Researcher: The target is a HEPN domain-containing protein from Sulfolobaceae: MRKFEVLLKEANDDLERGNLNKAVSALYFAVRKRLECILLILRYEVPRRDDKLANVLKYLGYSEESKIFIELYELRKKADYSEELISKEEAKKALEYATRILKILEKLEERVK

The starting design is a 63-residue minibinder: SKSLMERVYEALDAMPGASKEELMEEALRMIEEALRSGEITRREARTSTMLNSLYATFLVKFQ

Co-folded model of the target and the binder:
Amino acid sequence: MRKFEVLLKEANDDLERGNLNKAVSALYFAVRKRLECILLILRYEVPRRDDKLANVLKYLGYSEESKIFIELYELRKKADYSEELISKEEAKKALEYATRILKILEKLEERVK
Amino acid sequence: SKSLMERVYEALDAMPGASKEELMEEALRMIEEALRSGEITRREARTSTMLNSLYATFLVKFQ
């Protein structure tokens, strides 16, 4: 099982337990891990900064998904570092964002193999 | 036009009070139809099933 799939299973476990902050964090890292795998196939250095990661999506023709990745990153920062809790609405948004990005990353991975 | 993901999420959103089993049955019906029609590959169907299981879990627990 690939690491990004393990992280999606962990996000599901977190949702089952009502742990919205952890679920959002796991969703973000599942997306990030899958994007890192694609960068490795392309022989591209994995940027440390999330805005540079989002720019990779934009450069590859996924401008809308680049914006969504930034929004997902902001939700992860809130989940991990803010005193404020992730709301149900924010968790739903993170799930929709992660799903949309993972779908295009799957198509992209098929293109680059 | 709307992706399969958007169509499935809309369908599940329209099923308030459904059990996880009912939500997954509808999602799988739509995914299998998309696979049969050639809209998605078998690998994409597997990924879609995983992601919609997450969404179904969210709906049951939080909506």

Where do they meet?

Modeller: The binder's third helix lies along a mostly helical face of the target. Target residues Leu8, Leu15, Leu95 and Leu102 form a hydrophobic strip, bordered by Glu5, Asn12, Glu16, Lys88, Lys92, Thr99 and Glu106. Every structure and outcome here is computed, not measured.

Researcher: The first variant is M50L/F58Y/F62Y, all in helix 3. Met50 packs on target Glu5 and Leu8, and the phenylalanines on a patch including Leu15 and Lys88. Where does it land relative to the start?

Modeller: Above it in predicted binding, so it becomes the baseline. Leu50 adds target Lys9. Tyr58 hydrogen-bonds to the backbone of Lys88, and Tyr62 to that of Leu15 and Gly18. Tyrosine plausibly keeps ring packing while satisfying exposed backbone groups, though no swap is isolated.

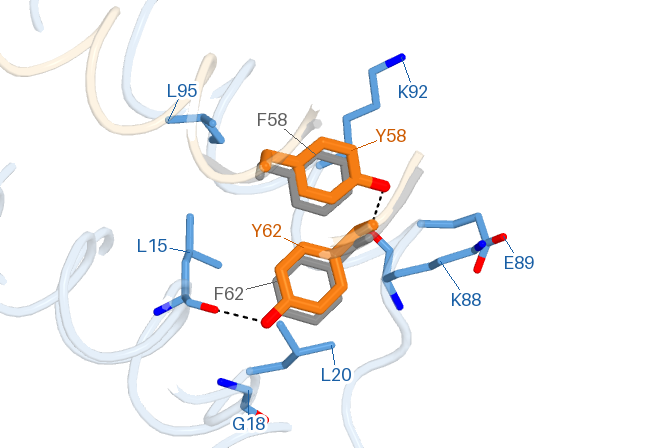
F62Y and F58Y near target Leu15, Gly18, Lys88 and Lys92, with old side chains gray, new ones orange and target residues blue. Dashes in these pictures mark polar contacts in a single prediction; the text counts only contacts that most of the models share.

Researcher: Consider Y58S/Y62Q, which replaces both tyrosines around target Lys88. Does it raise, lower or preserve binding?

Modeller: It sharply lowers predicted binding, and no reliable pose emerges. Both replacements can hydrogen-bond, so the rings' bulk and reach probably matter.

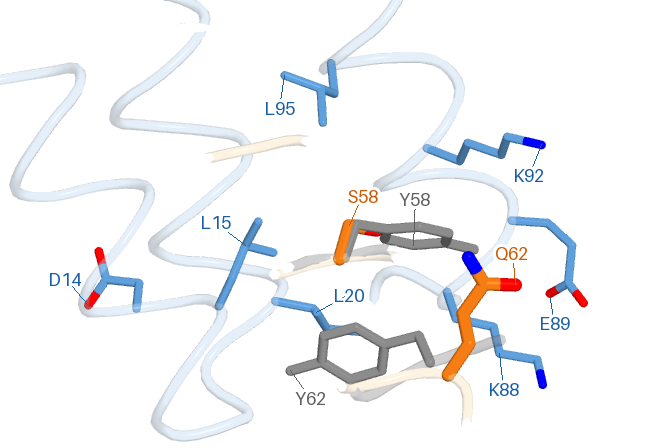
Y62Q and Y58S overlaid on the baseline pose, near target Leu15, Leu20, Lys88 and Lys92.

Researcher: In S3T/Y58Q, loop residue Ser3 grazes target Lys103, while Tyr58 rests on Lys88 and Lys92. Does the variant gain or lose affinity?

Modeller: It loses predicted affinity. The binder shifts: Thr3 meets target Lys107, and Gln58 moves to Leu95, Glu96 and Thr99. That suggests the ring at 58 helps hold the helix in register.

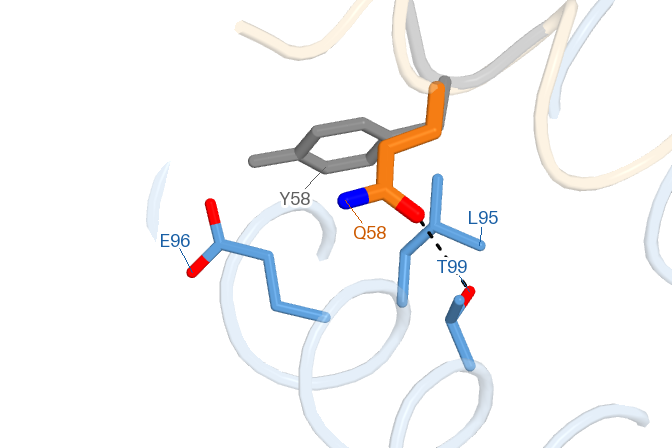
Y58Q near target Leu95, Glu96 and Thr99, with the old binder overlaid on the new pose.

Researcher: Tyr9, in helix 1, packs on and hydrogen-bonds to target Thr99. Arg43, in helix 3, pairs with Glu110 but sits near Lys113. Is the binder worse after Y9F/R43S?

Modeller: No, it is predicted to bind better, and both swaps carry forward. Phe9 still packs on Thr99, while Ser43 and the backbone of binder Glu44 hydrogen-bond to target Glu106. Those bonds and relief from Lys113's like charge may outweigh the lost polar contacts.

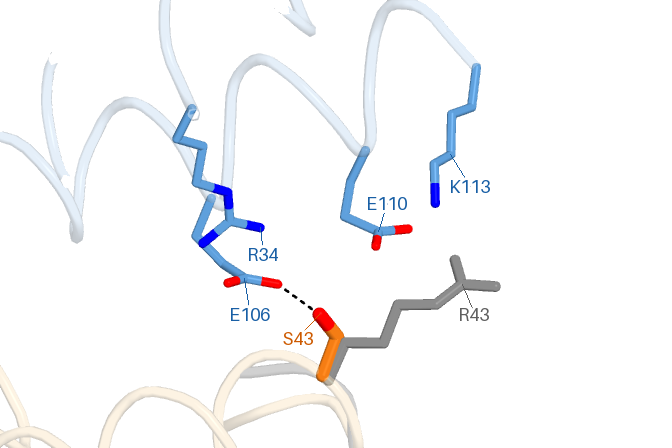
R43S near target Glu106, Glu110 and Lys113.

Researcher: Explain what R46K/L50K/L54F/T57A does. Along helix 3, Arg46 pairs with target Glu5, Leu50 and Leu54 share Leu8, and Thr57 hydrogen-bonds to Asn12 and Glu16.

Modeller: It severely impairs predicted binding, leaving no dependable pose. Charge against Leu8, a bulky central ring or Thr57's lost hydroxyl could each contribute.

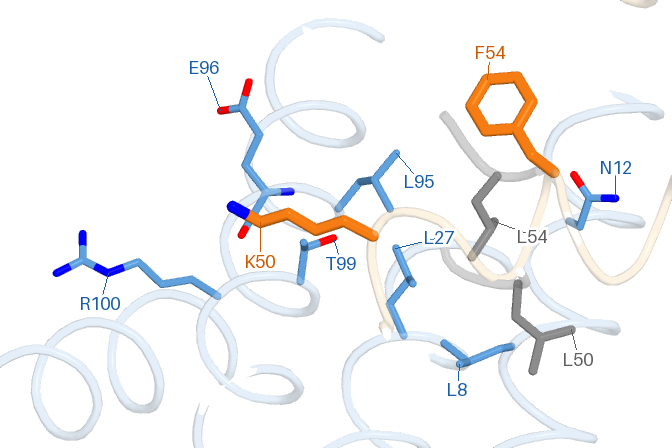
L54F and L50K overlaid on the baseline pose, near target Leu8, Asn12, Leu27 and Leu95.

Researcher: Glu44, in helix 3, lies against target Glu106, and Leu54 sits among Leu8, Ala11, Asn12, Leu15 and Leu95. Does E44K/L54Q favour or disfavour binding?

Modeller: The prediction strongly disfavours it, with no convincing pose. Burying a polar amide among leucines is the likely cost, though Lys44 may share the blame.

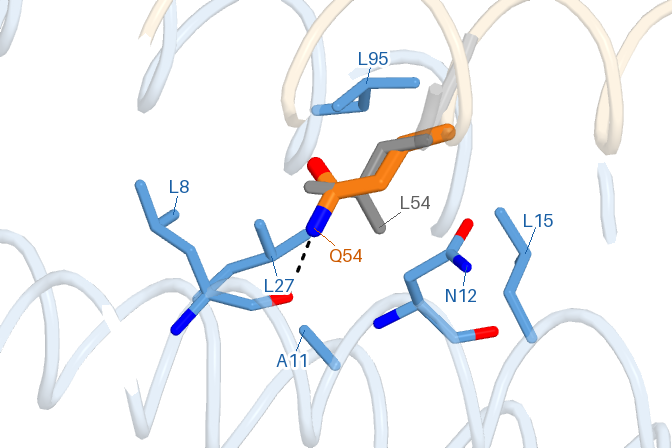
L54Q near target Leu8, Ala11, Leu15 and Leu95.

Researcher: Where does S3L/E44Y/Y55R land? Ser3 touches target Lys103, Glu44 touches Glu106, and Tyr55, in helix 3, covers Lys92 and Leu95.

Modeller: Far below the baseline in predicted binding, with the pose unresolved. Arginine would trade a flat packing surface for positive charge beside target Lys92, one possible cause among the swaps.

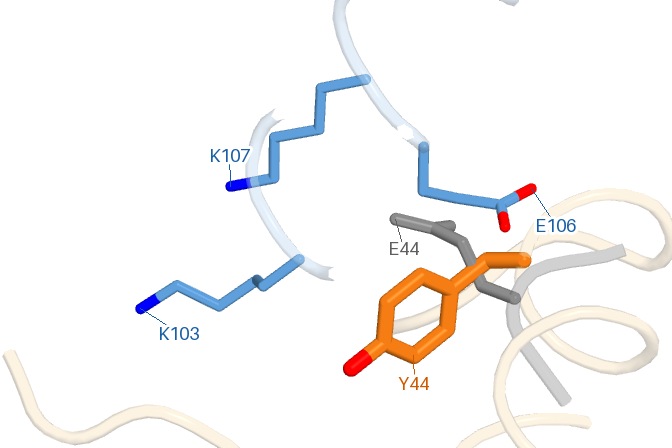
E44Y overlaid on the baseline pose, near target Lys103, Glu106 and Lys107.

Researcher: Take S3E/Y62T. Ser3 sits by target Lys103, and Tyr62 spans Leu15, Leu20 and Lys88. Does binding rise, fall or hold?

Modeller: Predicted binding falls steeply, and the binder has no clear placement. Threonine keeps a hydroxyl but is probably too short to bridge that patch. Glu3's effect can't be separated.

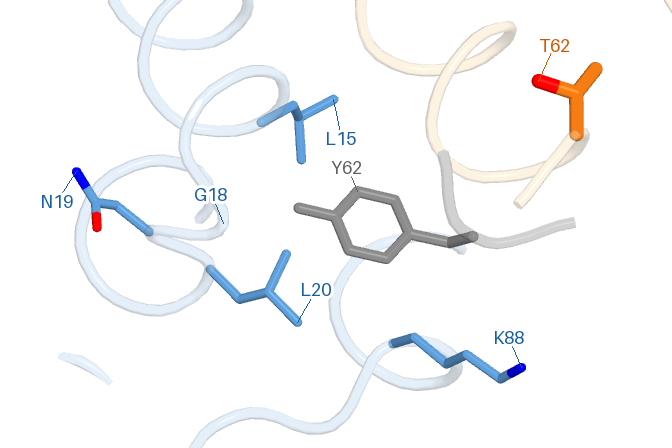
Y62T overlaid on the baseline pose, near target Leu15, Gly18, Leu20 and Lys88.

Researcher: F9L/S43R changes the ring on target Thr99 and the serine bonded to Glu106. Is affinity gained or lost?

Modeller: Much predicted affinity is lost, along with any trustworthy pose. Earlier designs dock with Arg43, so suspicion falls on losing the ring at 9, perhaps in combination with it.

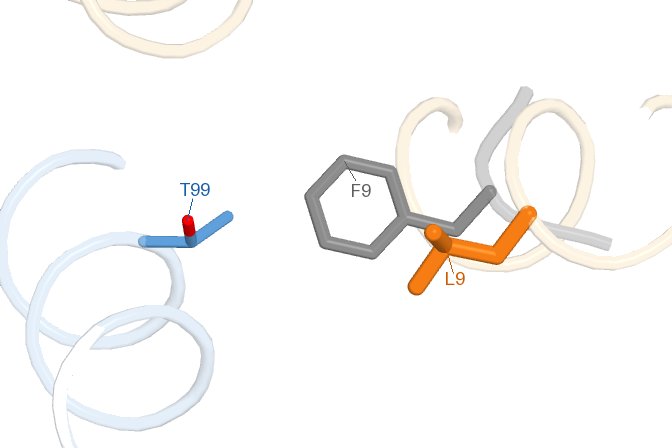
F9L overlaid on the baseline pose, beside target Thr99.

Researcher: Ser3 contacts target Lys103, and Lys20, in helix 2, forms a salt bridge with Glu16. Does S3D/K20D make a worse binder?

Modeller: Yes, far worse in the prediction, with no settled pose. Asp20 would turn attraction to Glu16 into repulsion, although Asp3 may also contribute.

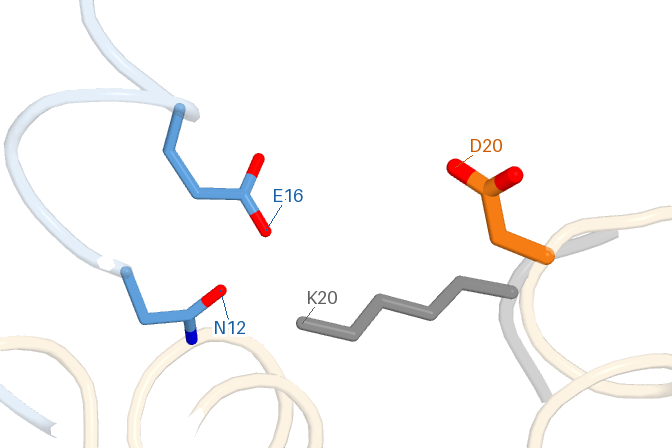
K20D overlaid on the baseline pose, near target Asn12 and Glu16.

Researcher: What does N52A/S53R/L54I/K61N do in helix 3? Asn52 has no steady partner, Ser53 brushes target Asn12, Leu54 sits in the leucine strip, and Lys61 packs on Glu16.

Modeller: It enhances predicted binding and becomes the baseline. Ile54 keeps target Leu8, Asn12 and Leu95 but leaves Ala11 and Leu15; the other new residues make little or no contact. Binder Thr47 and Thr57 each lose a hydrogen bond, so the contacts don't explain the gain.

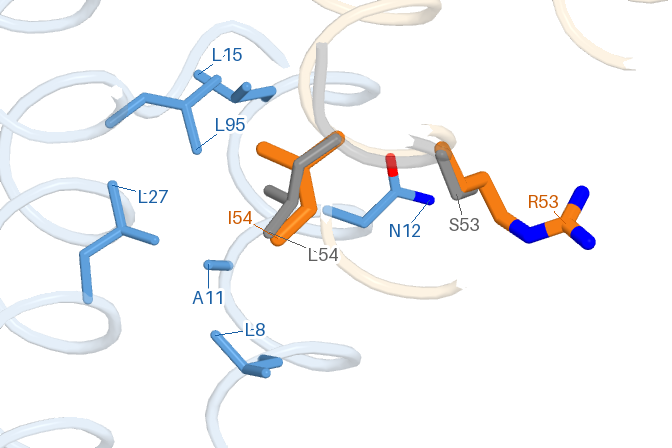
L54I and S53R near target Leu8, Asn12, Leu15 and Leu95.

Researcher: Comment on E44K/R53K/Y58E. Glu44 now pairs with target Lys107, Arg53 skims Asn12, and Tyr58 lies on Lys88 and Lys92.

Modeller: It heavily disfavours predicted binding, and no credible pose remains. Lys44 would face a like charge, and glutamate at 58, despite the nearby lysines, probably can't replace the ring's packing.

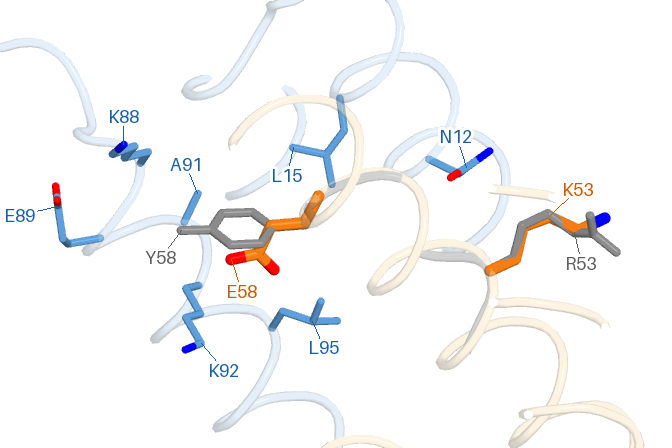
Y58E and R53K overlaid on the baseline pose, near target Asn12, Lys88 and Lys92.

Researcher: Ser43 bonds to target Glu106, Leu51 in mid-helix 3 packs on Leu8, Thr99 and Leu102, and Tyr62 bonds to Leu15 and Gly18. Where does S43A/L51S/Y62H land?

Modeller: Far below the baseline, by prediction. Ala43 loses its hydrogen bond, Ser51 touches only Thr99, and His62 keeps the Leu15 bond but loses the Gly18 bond and Lys88. Uncovering the target's leucines is probably costly.

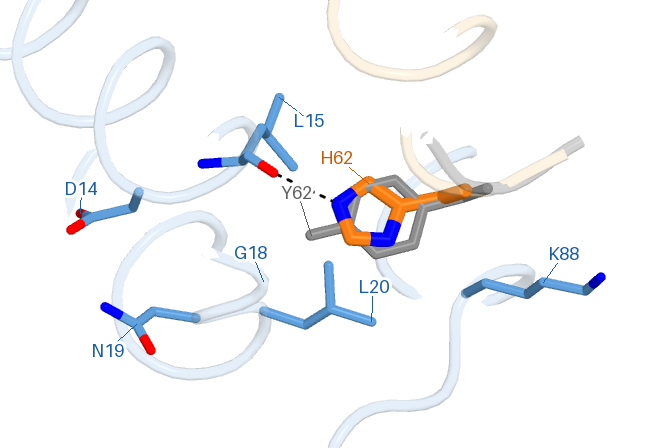
Y62H near target Leu15, Gly18, Leu20 and Lys88.

Researcher: Consider S43D/L50P/I54A. Besides Ser43 at target Glu106, it changes Leu50 on Glu5, Leu8 and Lys9, and Ile54 on Leu8, Asn12 and Leu95. Is binding raised, lowered or preserved?

Modeller: Lowered, the model predicts. Asp43 sits near the like charge of target Glu110, Pro50 makes no lasting contact, and Ala54 hardly reaches the target. Lost packing is a likely cause, and proline may also distort the helix.

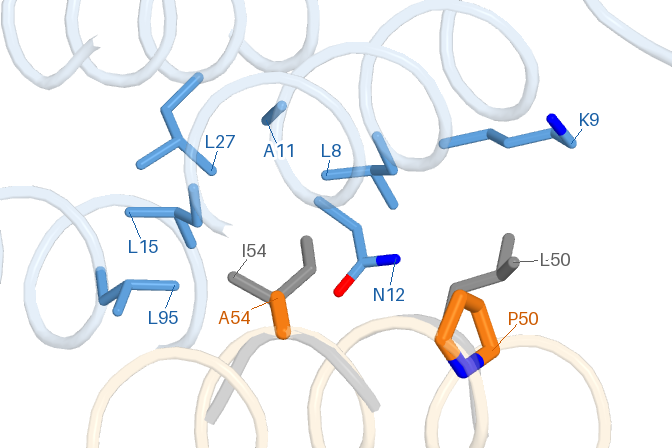
I54A and L50P near target Leu8, Lys9, Asn12 and Leu95.

Researcher: Does E44M/L51F/Y55K gain or lose affinity? Glu44 pairs with target Lys107, Leu51 covers Leu8, Thr99 and Leu102, and Tyr55 covers Lys92 and Leu95.

Modeller: It loses predicted affinity. Phe51 adds target Leu95 and Ala98, but Met44 gives up the salt bridge and Lys55 leaves Lys92. Those losses may outweigh the extra packing, or the ring may crowd the interface.

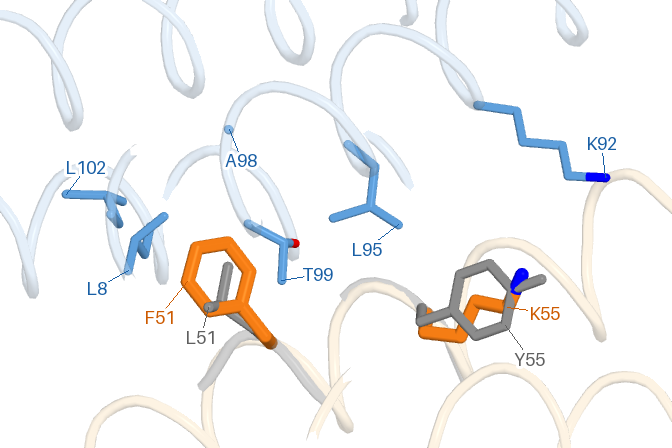
L51F and Y55K near target Leu8, Lys92, Leu95, Ala98 and Leu102.

Researcher: Is the binder worse after S43I/R46E/I54F/Q63W? Ser43 bonds to target Glu106, Arg46 pairs with Glu5, Ile54 sits between Leu8 and Leu95, and terminal Gln63 has no steady partner.

Modeller: Yes, it is predicted to bind far worse. Ile43 loses the hydrogen bond, Glu46 faces Glu5's like charge, and Trp63 finds no partner. Phe54 reaches target Ala11, Leu15 and Leu27 but leaves Leu8. Repulsion and a poorly fitting ring are both plausible causes.

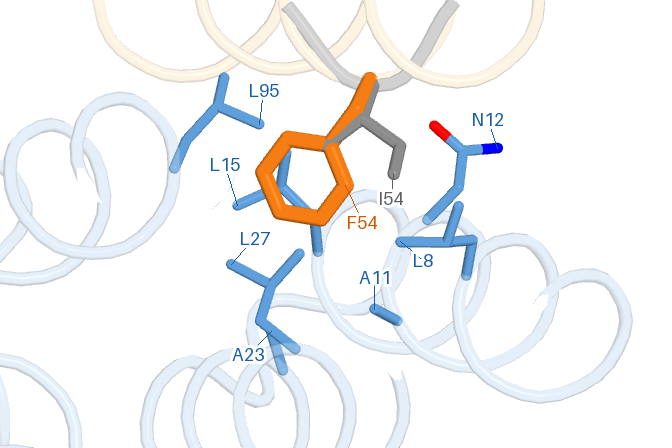
I54F near target Leu8, Ala11, Leu15, Leu27 and Leu95.

Researcher: Explain the effect of K20E/L50K/N61D. Lys20 pairs with target Glu16, Leu50 lies on Glu5, Leu8 and Lys9, and Asn61 grazes Leu15 and Glu16.

Modeller: It greatly impairs predicted binding, leaving the pose uncertain. It would put two acids near target Glu16 and a lysine beside Leu8 and Lys9, and either could be unfavourable.

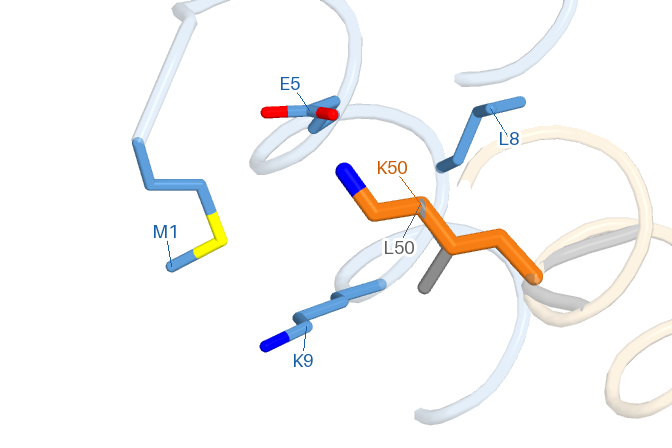
L50K overlaid on the baseline pose, near target Glu5, Leu8 and Lys9.

Researcher: Which design comes out best overall?

Modeller: The one carrying Y9F/R43S/M50L/N52A/S53R/L54I/F58Y/K61N/F62Y. It has a confidently modelled interface and is predicted to bind far better than the start: SKSLMERVFEALDAMPGASKEELMEEALRMIEEALRSGEITRSEARTSTLLARIYATYLVNYQ

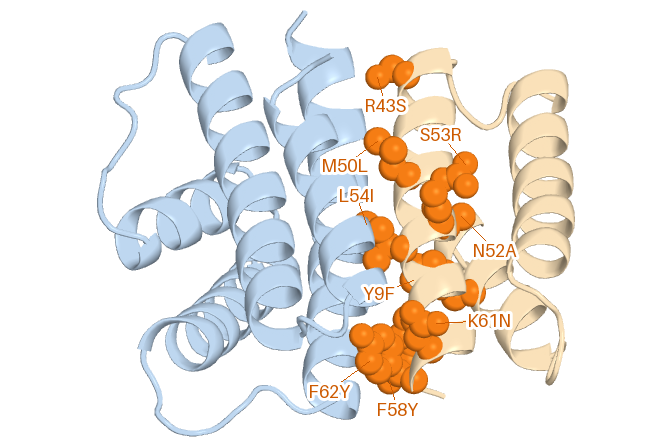
The whole final complex, with the target pale blue, the binder pale orange and side chains that differ from the start as orange spheres.

Researcher: What does this target want from a binder?

Modeller: The swaps come in groups, so each preference is an inference. The predictions favour aliphatic side chains along the target's leucine strip: leucine at binder positions 50 and 51, and isoleucine or leucine at 54. They favour aromatic rings alongside, with Phe9 on target Thr99, Tyr55 on Lys92 and Leu95, and tyrosines at 58 and 62 that both pack and bond to the target's backbone.

Around the rim, they favour complementary charges: binder Lys20 with target Glu16, Arg46 with Glu5, and Glu44 with Lys107. Binder Ser43 and Thr57 supply hydrogen bonds to target Glu106 and Asn12.

They disfavour reversing those charges, giving up the rings, or putting small, polar or charged residues or proline on the leucine strip. Extra bulk is no sure help either, since every variant with phenylalanine at 51 or 54 is predicted to bind worse.